Minibinder design against a Bacteroidales glycosyltransferase family 9 protein

Target sequence: MQRKNKSRNILISRFSALGDVAMTLPSVYNACYANPHDNFYFLTRSHPAQVFINKPENLSVIGIDLDNYKGVAGIWRLARTLRSRFHIDTYVDLHDVLRTKLLRKFLMMSGVKCRHIDKGRAEKRNLTRPNRKMLIQLKPTPKRYEEVFSIAGITLADTFRSLYGEGKGNPLEFMEVSPPKKEGEYWLAIAPFAKHKGKIYPFELVEKVAEHFAVRPDTKIFVFGFGKEEEKQISALSGKFPDIVNIASASLGIGAELSLLSHCDAMLSMDSANMHLASLVCLRTVSVWGATHPYTGFLGWRQNPADAVQLDMTCRPCSVFGNKPCMRGDYHCLRGISPQMIIQRLSI

Starting binder: MSEAYAAFLDLLAEELGDEAFADLLSFAKDGDFSSISSAEFDELFFDKRDFDDDDDDDREFALEFFRDSDDDDNDFFSAVLALMILMKARR

Predicted starting complex, target first:
């Protein structure tokens, strides 16, 4: 008796933030690799959608503008469009917020099987509470993504290593900011910014790290940022040292930035999206942790926990996002990290 | 469309719990929230909360229900939904 495998049409979504979308990618690609006869659709915002380069043949990435899908009626329209156009039979919700909870409800009403992430919300509250903290390593976020696929009945390969496999990105994509890397050059990426003050290492201390490497022979430093204020700070630094390149002023786009990162030897990052982008191209990342903590499970995919630079302080972590005002008032969890602690780690 | 809004109310009841949802609906019937601006909602929602991943996304979604315009039916509905979402965020 001939038995035909029925193709599944699997919707996956996460809308924000860029770093969280990036963290889904190893699990998403491995799901696609393990199930070549299934059709996968990744739904996200237009900007984070750009992360999905070199994608499996059976993956379609749907980048949308949520301003076109506002409110209950907007999400209803979105659900019906997804169902009618792609015949979705399974929905893997990697976001689990009101917008996607509503999307799940509408898809379930049309017969779609839905599964959603467990973010460990209570565990994260216990980790960050001001008194009697449960200072323990929580499940890594990529593992939480893998578990959603498992409970949805979707097997995962262990194939993914890098967006570029065993290779690197095309250097023509970043020629605007640098010619191709020459033999013997050392390329350091620095992503010194984050959304919230509790995650941002003081820029004057970042400058000391950057200067230490900039005076070395055959060394280039690429500094990432977004917006006028961050670009202005980087320009002041890059104006002092010709080997420090301001990426914020170039508007390369995520694809070209990933290509550039794939040629770097190391990265210095905050607890921010660039750590996760670097992780997708196997770039060793030294990360700085102030008000937040790697125990939340947000260390970059396959990064070494020893490369997380942090102080042992009883108030840490005080928040998951670094957005809570510092109770000490001085942000010692950041200011107390010497540039030499970071330089020593980067030099290994 | 009425089916969509019924499913949304069911979702809110699941998120709040039946008792809290019933109390909020009773409160909303008696209250007048038509004059609440998006700025006033944002202050109420974010001034007194510990933040997490959900808060930014849920705030963004809740703000889609606010109107600063003269659409009376939408203003009332938006205020009720904003209050329900605010009550969920404070759980």
């Amino acid at each position: 008796m001939q038995r035909k495998n029925k193709s599944r049409n699997i919707l996956i979504s996460r809308f924000s933030a860029l770093g969280d979308v990036a963290m889904t990618l190893p699990s998403v690609y491995n799901a696609c690799y393990a199930n070549p006869h299934d059709n996968f659709y990744f739904l996200t915002r237009s900007h984070p959608a750009q992360v999905f380069i070199n994608k499996p043949e059976n993956l379609s990435v749907i980048g949308i503008d949520l301003d076109n899908y506002k409110g209950v009626a907007g999400i209803w329209r979105l659900a019906r469009t997804l169902r009618s156009r792609f015949h979705i039979d399974t929905y893997v919700d990697l976001h689990d917020v009101l917008r996607t909870k509503l999307l799940r409800k509408f898809l379930m009403m049309s017969g779609v099987k839905c599964r959603h992430i467990d973010k460990g919300r209570a565990e994260k509250r216990n980790l960050t509470r001001p008194n009697r903290k449960m200072l323990i390593q929580l499940k890594p976020t990529p593992k939480r993504y893998e578990e959603v696929f498992s409970i949805a009945g979707i097997t995962l390969a262990d194939t993914f290593r890098s967006l570029y496999g065993e290779g690197k990105g095309n250097p023509l994509e970043f020629m605007e900011v640098s010619p191709p890397k020459k033999e013997g050059e050392y390329w350091l990426a620095i992503a010194p910014f984050a959304k919230h003050k509790g995650k941002i290492y003081p820029f004057e201390l970042v400058e000391k790290v950057a200067e230490h490497f900039a005076v070395r022979p055959d060394t280039k430093i690429f500094v990432f940022g977004f917006g006028k204020e961050e670009e202005k700070q980087i320009s002041a630094l890059s104006g002092k040292f010709p080997d420090i390149v301001n990426i914020a002023s170039a508007s390369l786009g995520i694809g070209a930035e990933l290509s550039l990162l794939s040629h770097c030897d190391a990265m210095l990052s905050m607890d921010s999206a660039n750590m996760h982008l670097a992780s997708l191209v196997c770039l060793r990342t030294v990360s700085v942790w102030g008000a937040t903590h790697p125990y939340t499970g947000f260390l970059g995919w396959r990064q070494n926990p020893a490369d997380a630079v942090q102080l042992d302080m009883t108030c840490r972590p005080c928040s998951v996002f670094g957005n809570k005002p510092c109770m000490r008032g001085d942000y010692h969890c950041l200011r107390g990290i010497s540039p030499q602690m970071i330089i020593q780690r980067l030099s290994i | 469309m009425s089916e969509a809004y019924a499913a949304f109310l069911d979702l809110l009841a699941e998120e709040l719990g039946d008792e809290a949802f019933a109390d909020l609906l009773s409160f909303a019937k008696d209250g007048d929230f038509s004059s609440i601006s998006s700025a006033e909602f944002d202050e109420l929602f974010f001034d007194k909360r510990d933040f997490d991943d959900d808060d930014d996304d849920d705030r963004e979604f809740a703000l889609e229900f606010f109107r600063d315009s003269d659409d009376d039916d939408n203003d009332f509905f938006s205020a009720v939904l904003a209050l329900m979402i605010l009550m969920k965020a404070r759980r």

Every structure here is a computed model of target and binder, and every binding outcome is a prediction, not a measurement.

1. The first candidate carries A20P, F51Y, D53E and D56E. Binder Ala20 has no steady contact, Phe51 grazes target Asn323, Asp53 packs on target Phe321 near Asp20, and Asp56 pairs with target Lys195. In this model, the replacements appear to leave the binder better at binding, and it becomes the incumbent. Tyr51 packs on Asn323 and forms a backbone hydrogen bond there, Glu53 adds a salt bridge to target Arg14, and Glu56 also reaches Phe321. Longer acidic side chains may help, though no replacement is isolated.

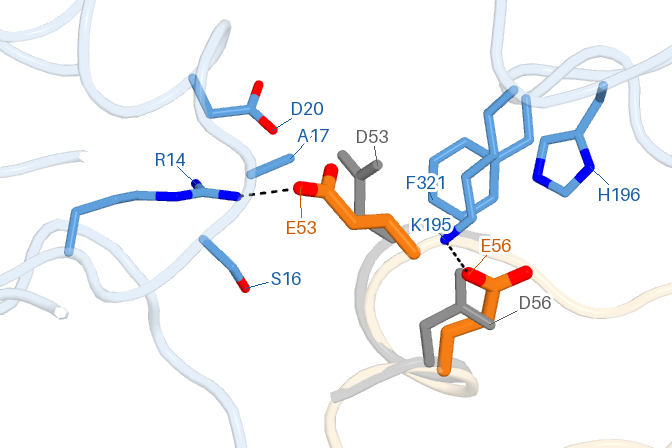
D53E and D56E near target Arg14, Asp20, Lys195 and Phe321, with old side chains gray, new ones orange and target residues blue. Throughout, dashed lines are the polar contacts of just the one model drawn; the text counts only contacts that most of the models share.

2. Next come Y5N, D42R and E64G. Binder Tyr5 packs on target Val72, and Asp42 has no steady contact. Glu64 packs on target Lys70, hydrogen-bonds to the Gly71 backbone and pairs with Arg99. Against the target, the set makes for a far worse predicted binder. Asn5 only brushes Val72, and Gly64 only brushes Lys70. Glycine probably costs the most, removing polar links and loosening a helix.

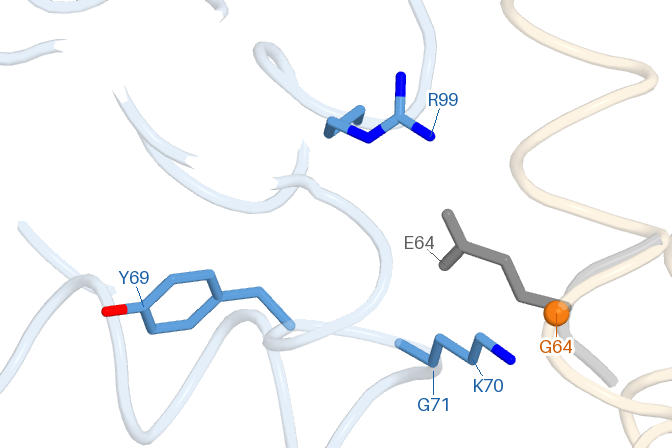
E64G beside target Lys70, Gly71 and Arg99.

3. I36L and L63A alter a binder loop and helix 4, at positions without steady target contact. The prediction is a large regression from the incumbent, with no reliable placement on the target. Contacts do not explain this, but the binder's own packing may suffer.

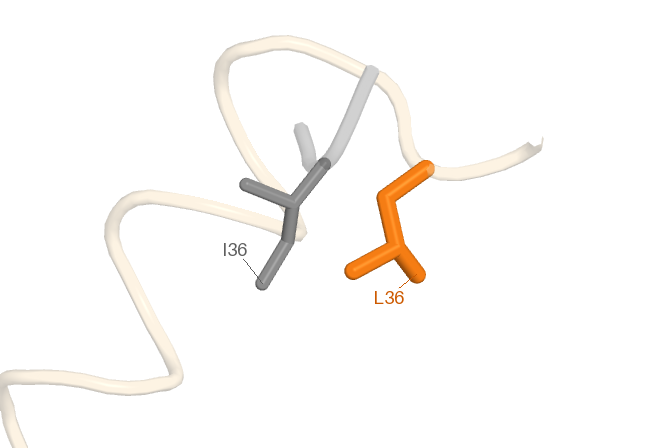
I36L, with the variant overlaid on the incumbent's pose and no target residue close enough to draw.

4. This candidate combines Y51A, F61S and E64W. Binder Tyr51 holds target Asn323, Phe61 packs on target Gly71, Leu98 and Arg99, and Glu64 pairs with that arginine. Swap these in and the binder ends up much weaker in the model, its position uncertain. Losing two aromatic rings and a salt bridge together is the likely cause.

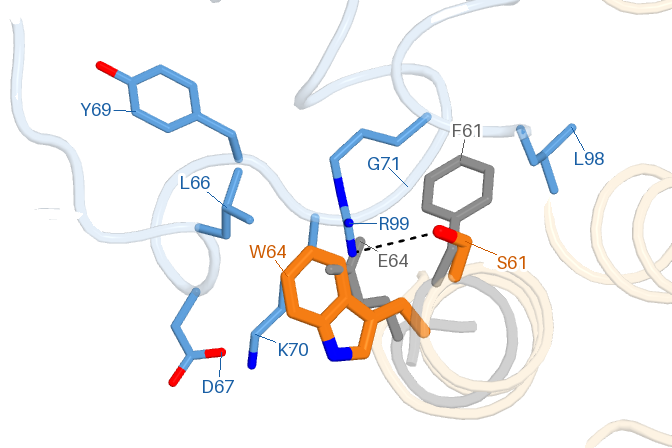
E64W and F61S near target Lys70, Gly71, Leu98 and Arg99.

5. Y51W and D54I replace the binder's contact with target Asn323 and its salt bridges to target Lys119 and Arg121. The variant is predicted to bind far worse. Neither new residue makes steady contact, and binder Glu53 leaves target Phe321, although Asp55 picks up Lys119. Uncharged isoleucine presumably suits this basic patch poorly.

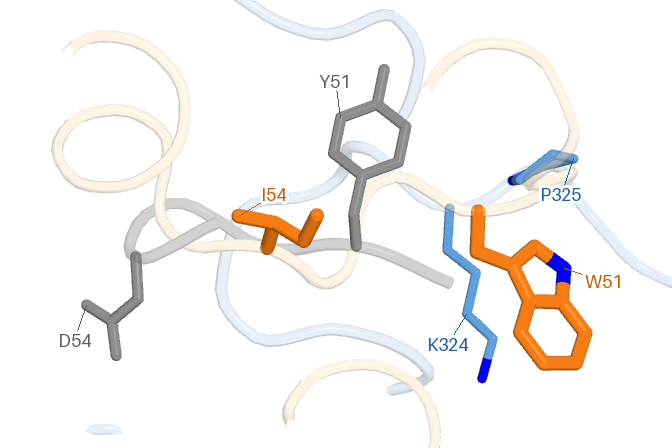
Y51W and D54I near target Lys324 and Pro325, with the old binder overlaid on the new pose.

6. With A4P and D52T, the affected binder residues are Ala4, against target Trp76 and Phe106, and Asp52, which skims target Phe321. The pair strengthens predicted binding and is carried forward. Both positions keep their contacts, while binder Met1 loses target Ala73, so the contacts offer no clear explanation. Proline may fit well at the start of helix 1, its ring against the aromatics.

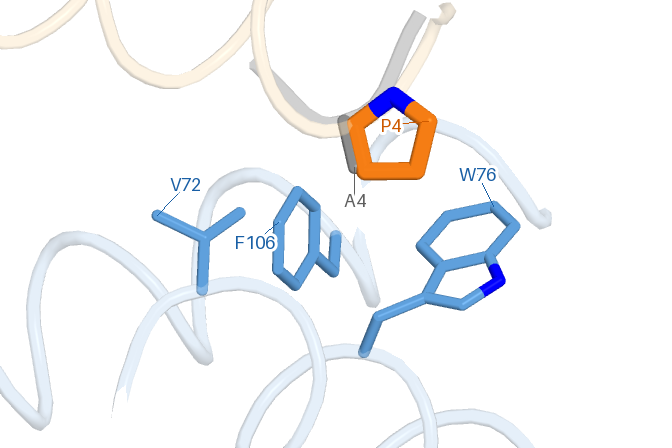
A4P beside target Val72, Trp76 and Phe106.

7. The replacements are L11K, E15W, Y51E and D57R. Binder Leu11 packs on target Lys101 and Leu102, Glu15 pairs with Lys101, and Tyr51 bonds to target Asn323. Asp57 hydrogen-bonds to target Ser16 and His95. In this model, the binder appears much worse at binding and finds no dependable pose. Adding positive charge against a basic surface plausibly contributes.

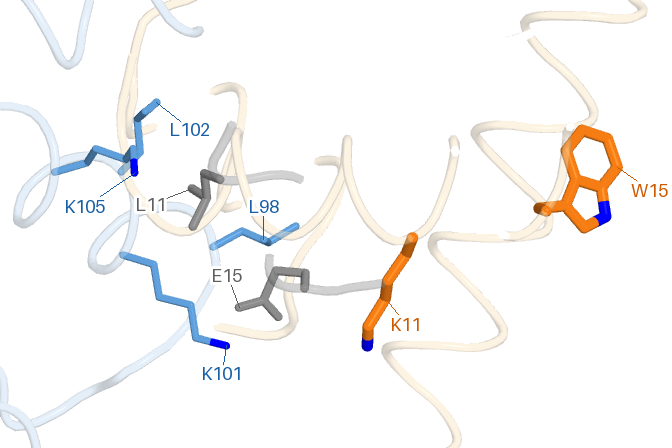
E15W and L11K near target Leu98, Lys101, Leu102 and Lys105, with the variant overlaid on the incumbent's pose.

8. L11F, F61Y and E64S follow. Binder Leu11 lies on target Lys101 and Leu102, Phe61 sits among target Gly71, Ile75, Leu98, Arg99 and Leu102, and Glu64 pairs with Arg99. Against the target, they make for a worse predicted binder. Phe11 touches more residues and Tyr61 adds a hydrogen bond to the Gly71 backbone, but Ser64 lacks the salt bridge, and binder Pro4 leaves target Phe106. The added contacts apparently fail to offset these losses.

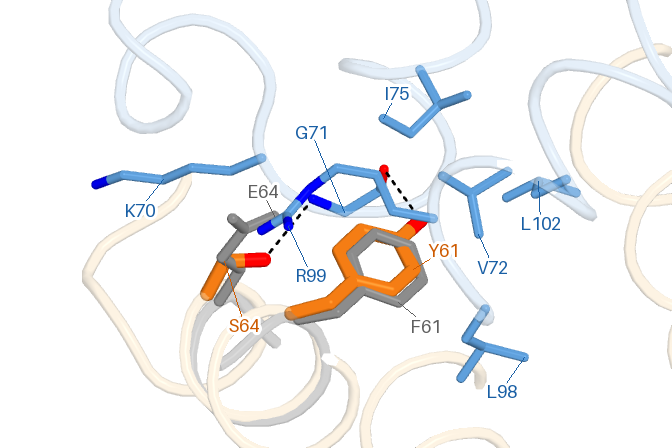
F61Y and E64S among target Lys70, Gly71, Ile75, Leu98 and Arg99.

9. This candidate has E15D, E60Y and F65I. Binder Glu15 packs on target Leu98 and Lys101, Glu60 pairs with target Arg45, and Phe65 covers target Gly71 and Val72. The computed result is a large regression from the incumbent. Asp15 keeps the Lys101 salt bridge without the packing, Tyr60 gives up Arg45, and Ile65 misses Val72. Shorter reach and a lost charge pair may both matter.

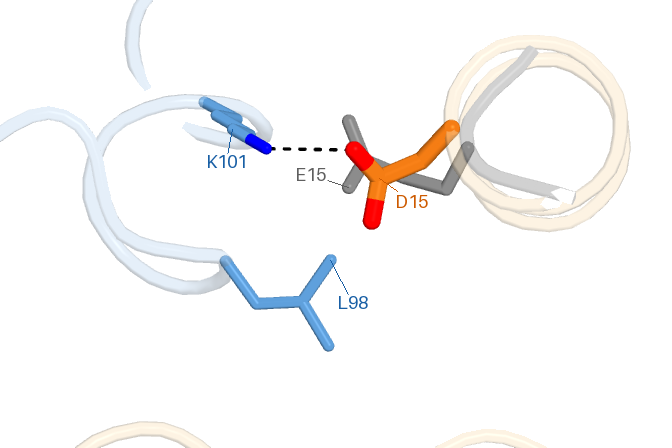
E15D beside target Leu98 and Lys101.

10. E3L, P4R and L11A all fall in binder helix 1. Glu3 touches target Met109, Pro4 touches target Trp76 and Phe106, and Leu11 touches target Lys101 and Leu102. With these swapped in, the binder ends up far weaker by prediction. Leu3 keeps its contact and Arg4 spreads onto target Val72 and Ala73, but Ala11 reaches only target Lys105. Uncovering Leu102 and putting a charge on a hydrophobic patch are both plausible costs.

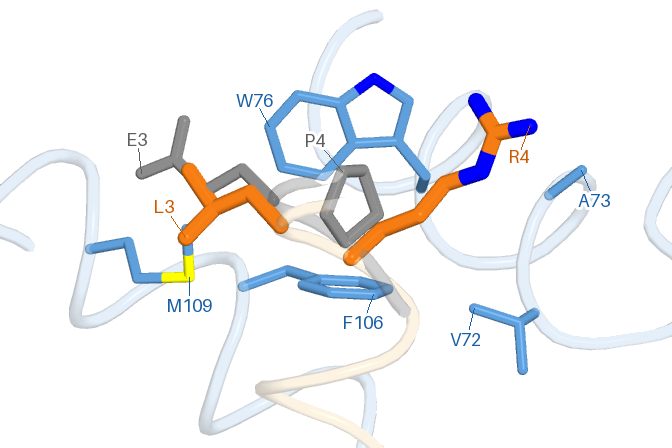
P4R and E3L near target Val72, Trp76, Phe106 and Met109.

11. Y5N returns, now with A28V and D68S. Binder Tyr5 packs on target Val72, while Ala28 and Asp68 lack steady contacts. The variant is predicted to bind better and becomes the incumbent. Asn5 hardly meets Val72, and the other two stay off the target. Binder Tyr51 regains packing on target Asn323 and Glu53 regains its bridge to target Arg14, so the benefit may be indirect. Asn5 is evidently tolerated, which points toward E64G or D42R in candidate 2.

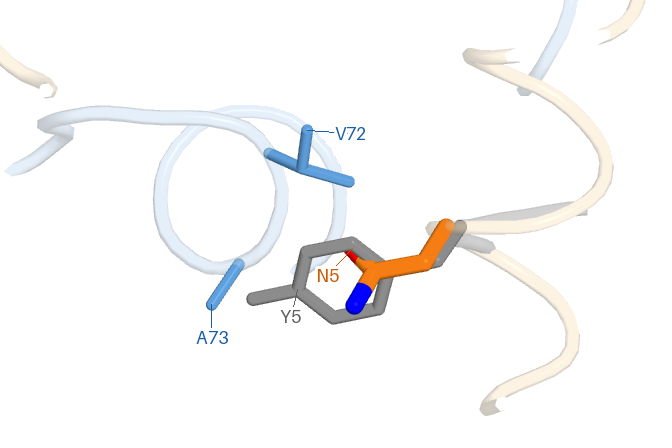
Y5N beside target Val72 and Ala73.

12. F8H and F61W change two binder rings. Phe8 rests on target Val72 and Leu102, and Phe61 on target Gly71, Ile75, Leu98 and Arg99. The pair greatly weakens predicted binding, leaving no trustworthy pose. Histidine may be too polar for this patch, or tryptophan too bulky.

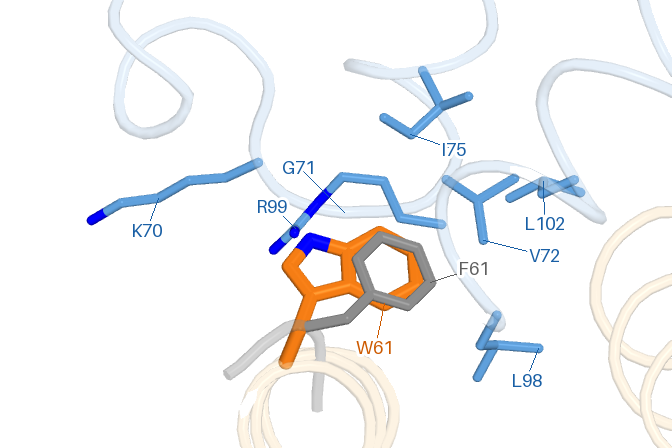
F61W among target Gly71, Ile75, Leu98, Arg99 and Leu102.

13. Here the replacements are F65Y, D75R and A89L. Binder Phe65 packs on target Gly71 and Val72, and the two helix 5 positions have no steady contact. In this model, the set appears to leave the binder worse at binding. Tyr65 keeps both contacts, but binder Phe61 loses target Leu98. The added hydroxyl or the charge reversal could be responsible.

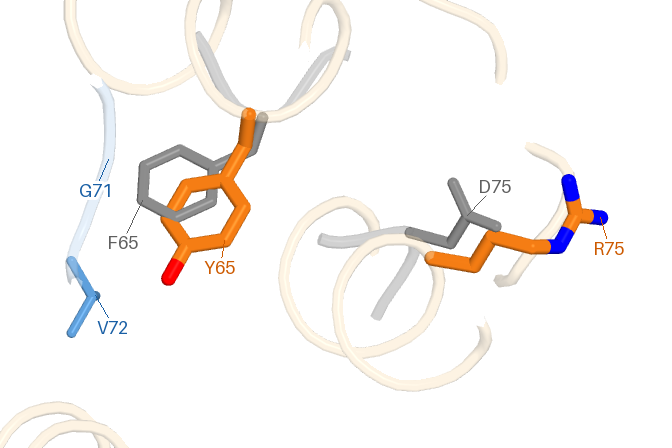
F65Y and D75R, with target Gly71 and Val72.

14. F65Y and D75R recur with V80L. Again, of the three only binder Phe65 touches the target, at Gly71 and Val72. The combination makes for a far worse predicted binder. Tyr65 retains those contacts, while binder Tyr51 stops packing on target Asn323. The steeper drop than in candidate 13 suggests that Leu80 disturbs the fold or that Leu89 had softened the loss.

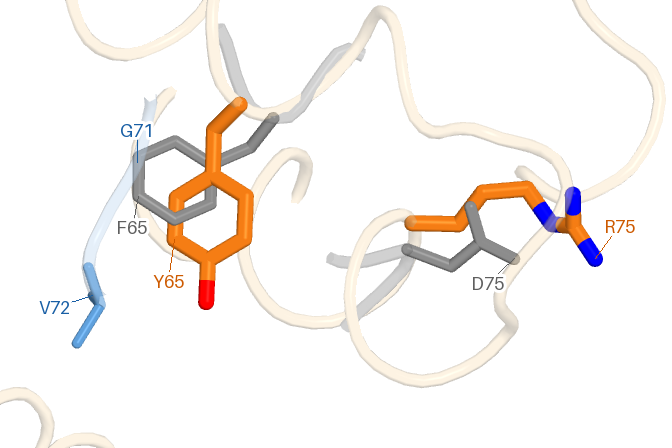
F65Y and D75R in the V80L variant, with target Gly71 and Val72.

15. This candidate introduces L11Q, E15P, R49I and F65R. Binder Leu11 and Glu15 flank target Lys101, Arg49 grazes target Lys324 and Pro325, and Phe65 covers target Gly71 and Val72. The prediction is a large regression from the incumbent, with the pose unresolved. Two hydrophobic contacts turn polar, and proline probably disrupts helix 1 while removing a salt bridge.

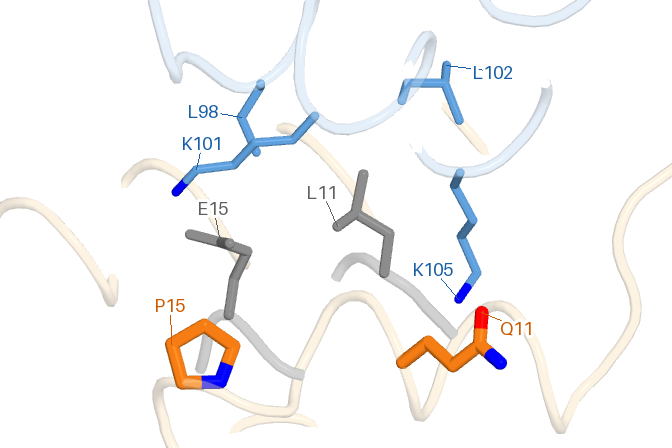
L11Q and E15P near target Leu98, Lys101, Leu102 and Lys105, with the variant overlaid on the incumbent's pose.

16. P4A and T52L replace binder Pro4, on target Trp76 and Phe106, and Thr52, which has no steady contact. Swap them in and the modeled binder ends up much weaker. Ala4 keeps both contacts and Leu52 reaches target Arg125, but binder Tyr51 loses its bond to target Asn323 and Phe61 leaves target Ile75. As in candidate 6, positions 4 and 52 change together, so their effects cannot be separated.

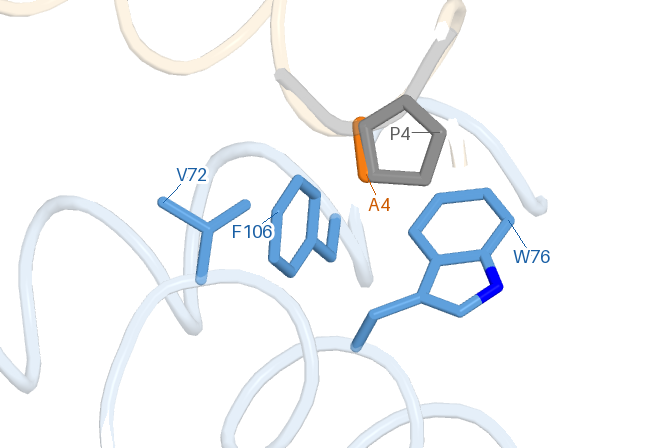
P4A beside target Val72, Trp76 and Phe106.

The best design is candidate 11, which has a confidently modeled interface and is predicted to bind far better than the start. It carries A4P, Y5N, A20P, A28V, F51Y, D52T, D53E, D56E and D68S.

Final binder: MSEPNAAFLDLLAEELGDEPFADLLSFVKDGDFSSISSAEFDELFFDKRDYTEDDEDDREFALEFFRSSDDDDNDFFSAVLALMILMKARR

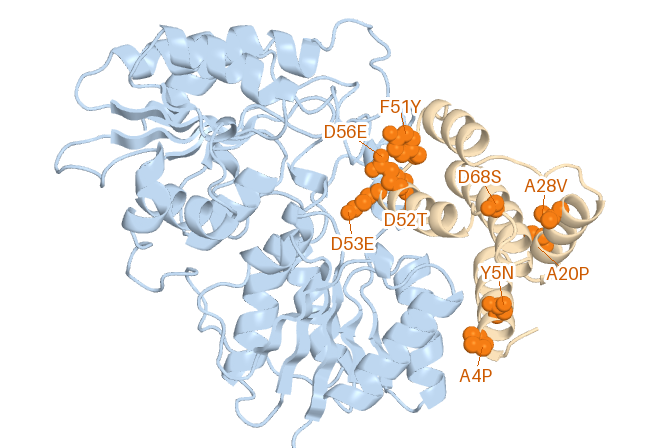
The final complex, with the target pale blue, the binder pale orange and side chains that differ from the start as orange spheres.

The predictions favor hydrophobic cover for the target patch around Val72, Trp76, Leu98, Leu102 and Phe106, supplied by binder Pro4, Phe8, Leu11, Phe61 and Phe65. They also favor acidic side chains facing the target's basic residues. In binder helix 1, Glu14 meets Lys105 and Glu15 meets Lys101. In helix 4, Glu53 meets Arg14, Asp54 meets Lys119 and Arg121, Glu56 meets Lys195, Glu60 meets Arg45, and Glu64 meets Arg99. Binder Asp57 and Asp58 add hydrogen bonds, and Tyr51 holds the target loop at Asn323.

Since replacements always come in groups, single-position preferences remain inferences. The models argue against removing the salt-bridging acids, adding positive charge at the interface, and resizing the central hydrophobic residues or making them polar. Binder positions away from the target, such as Ile36, Leu63 and Val80, also call for care, since they may support the fold.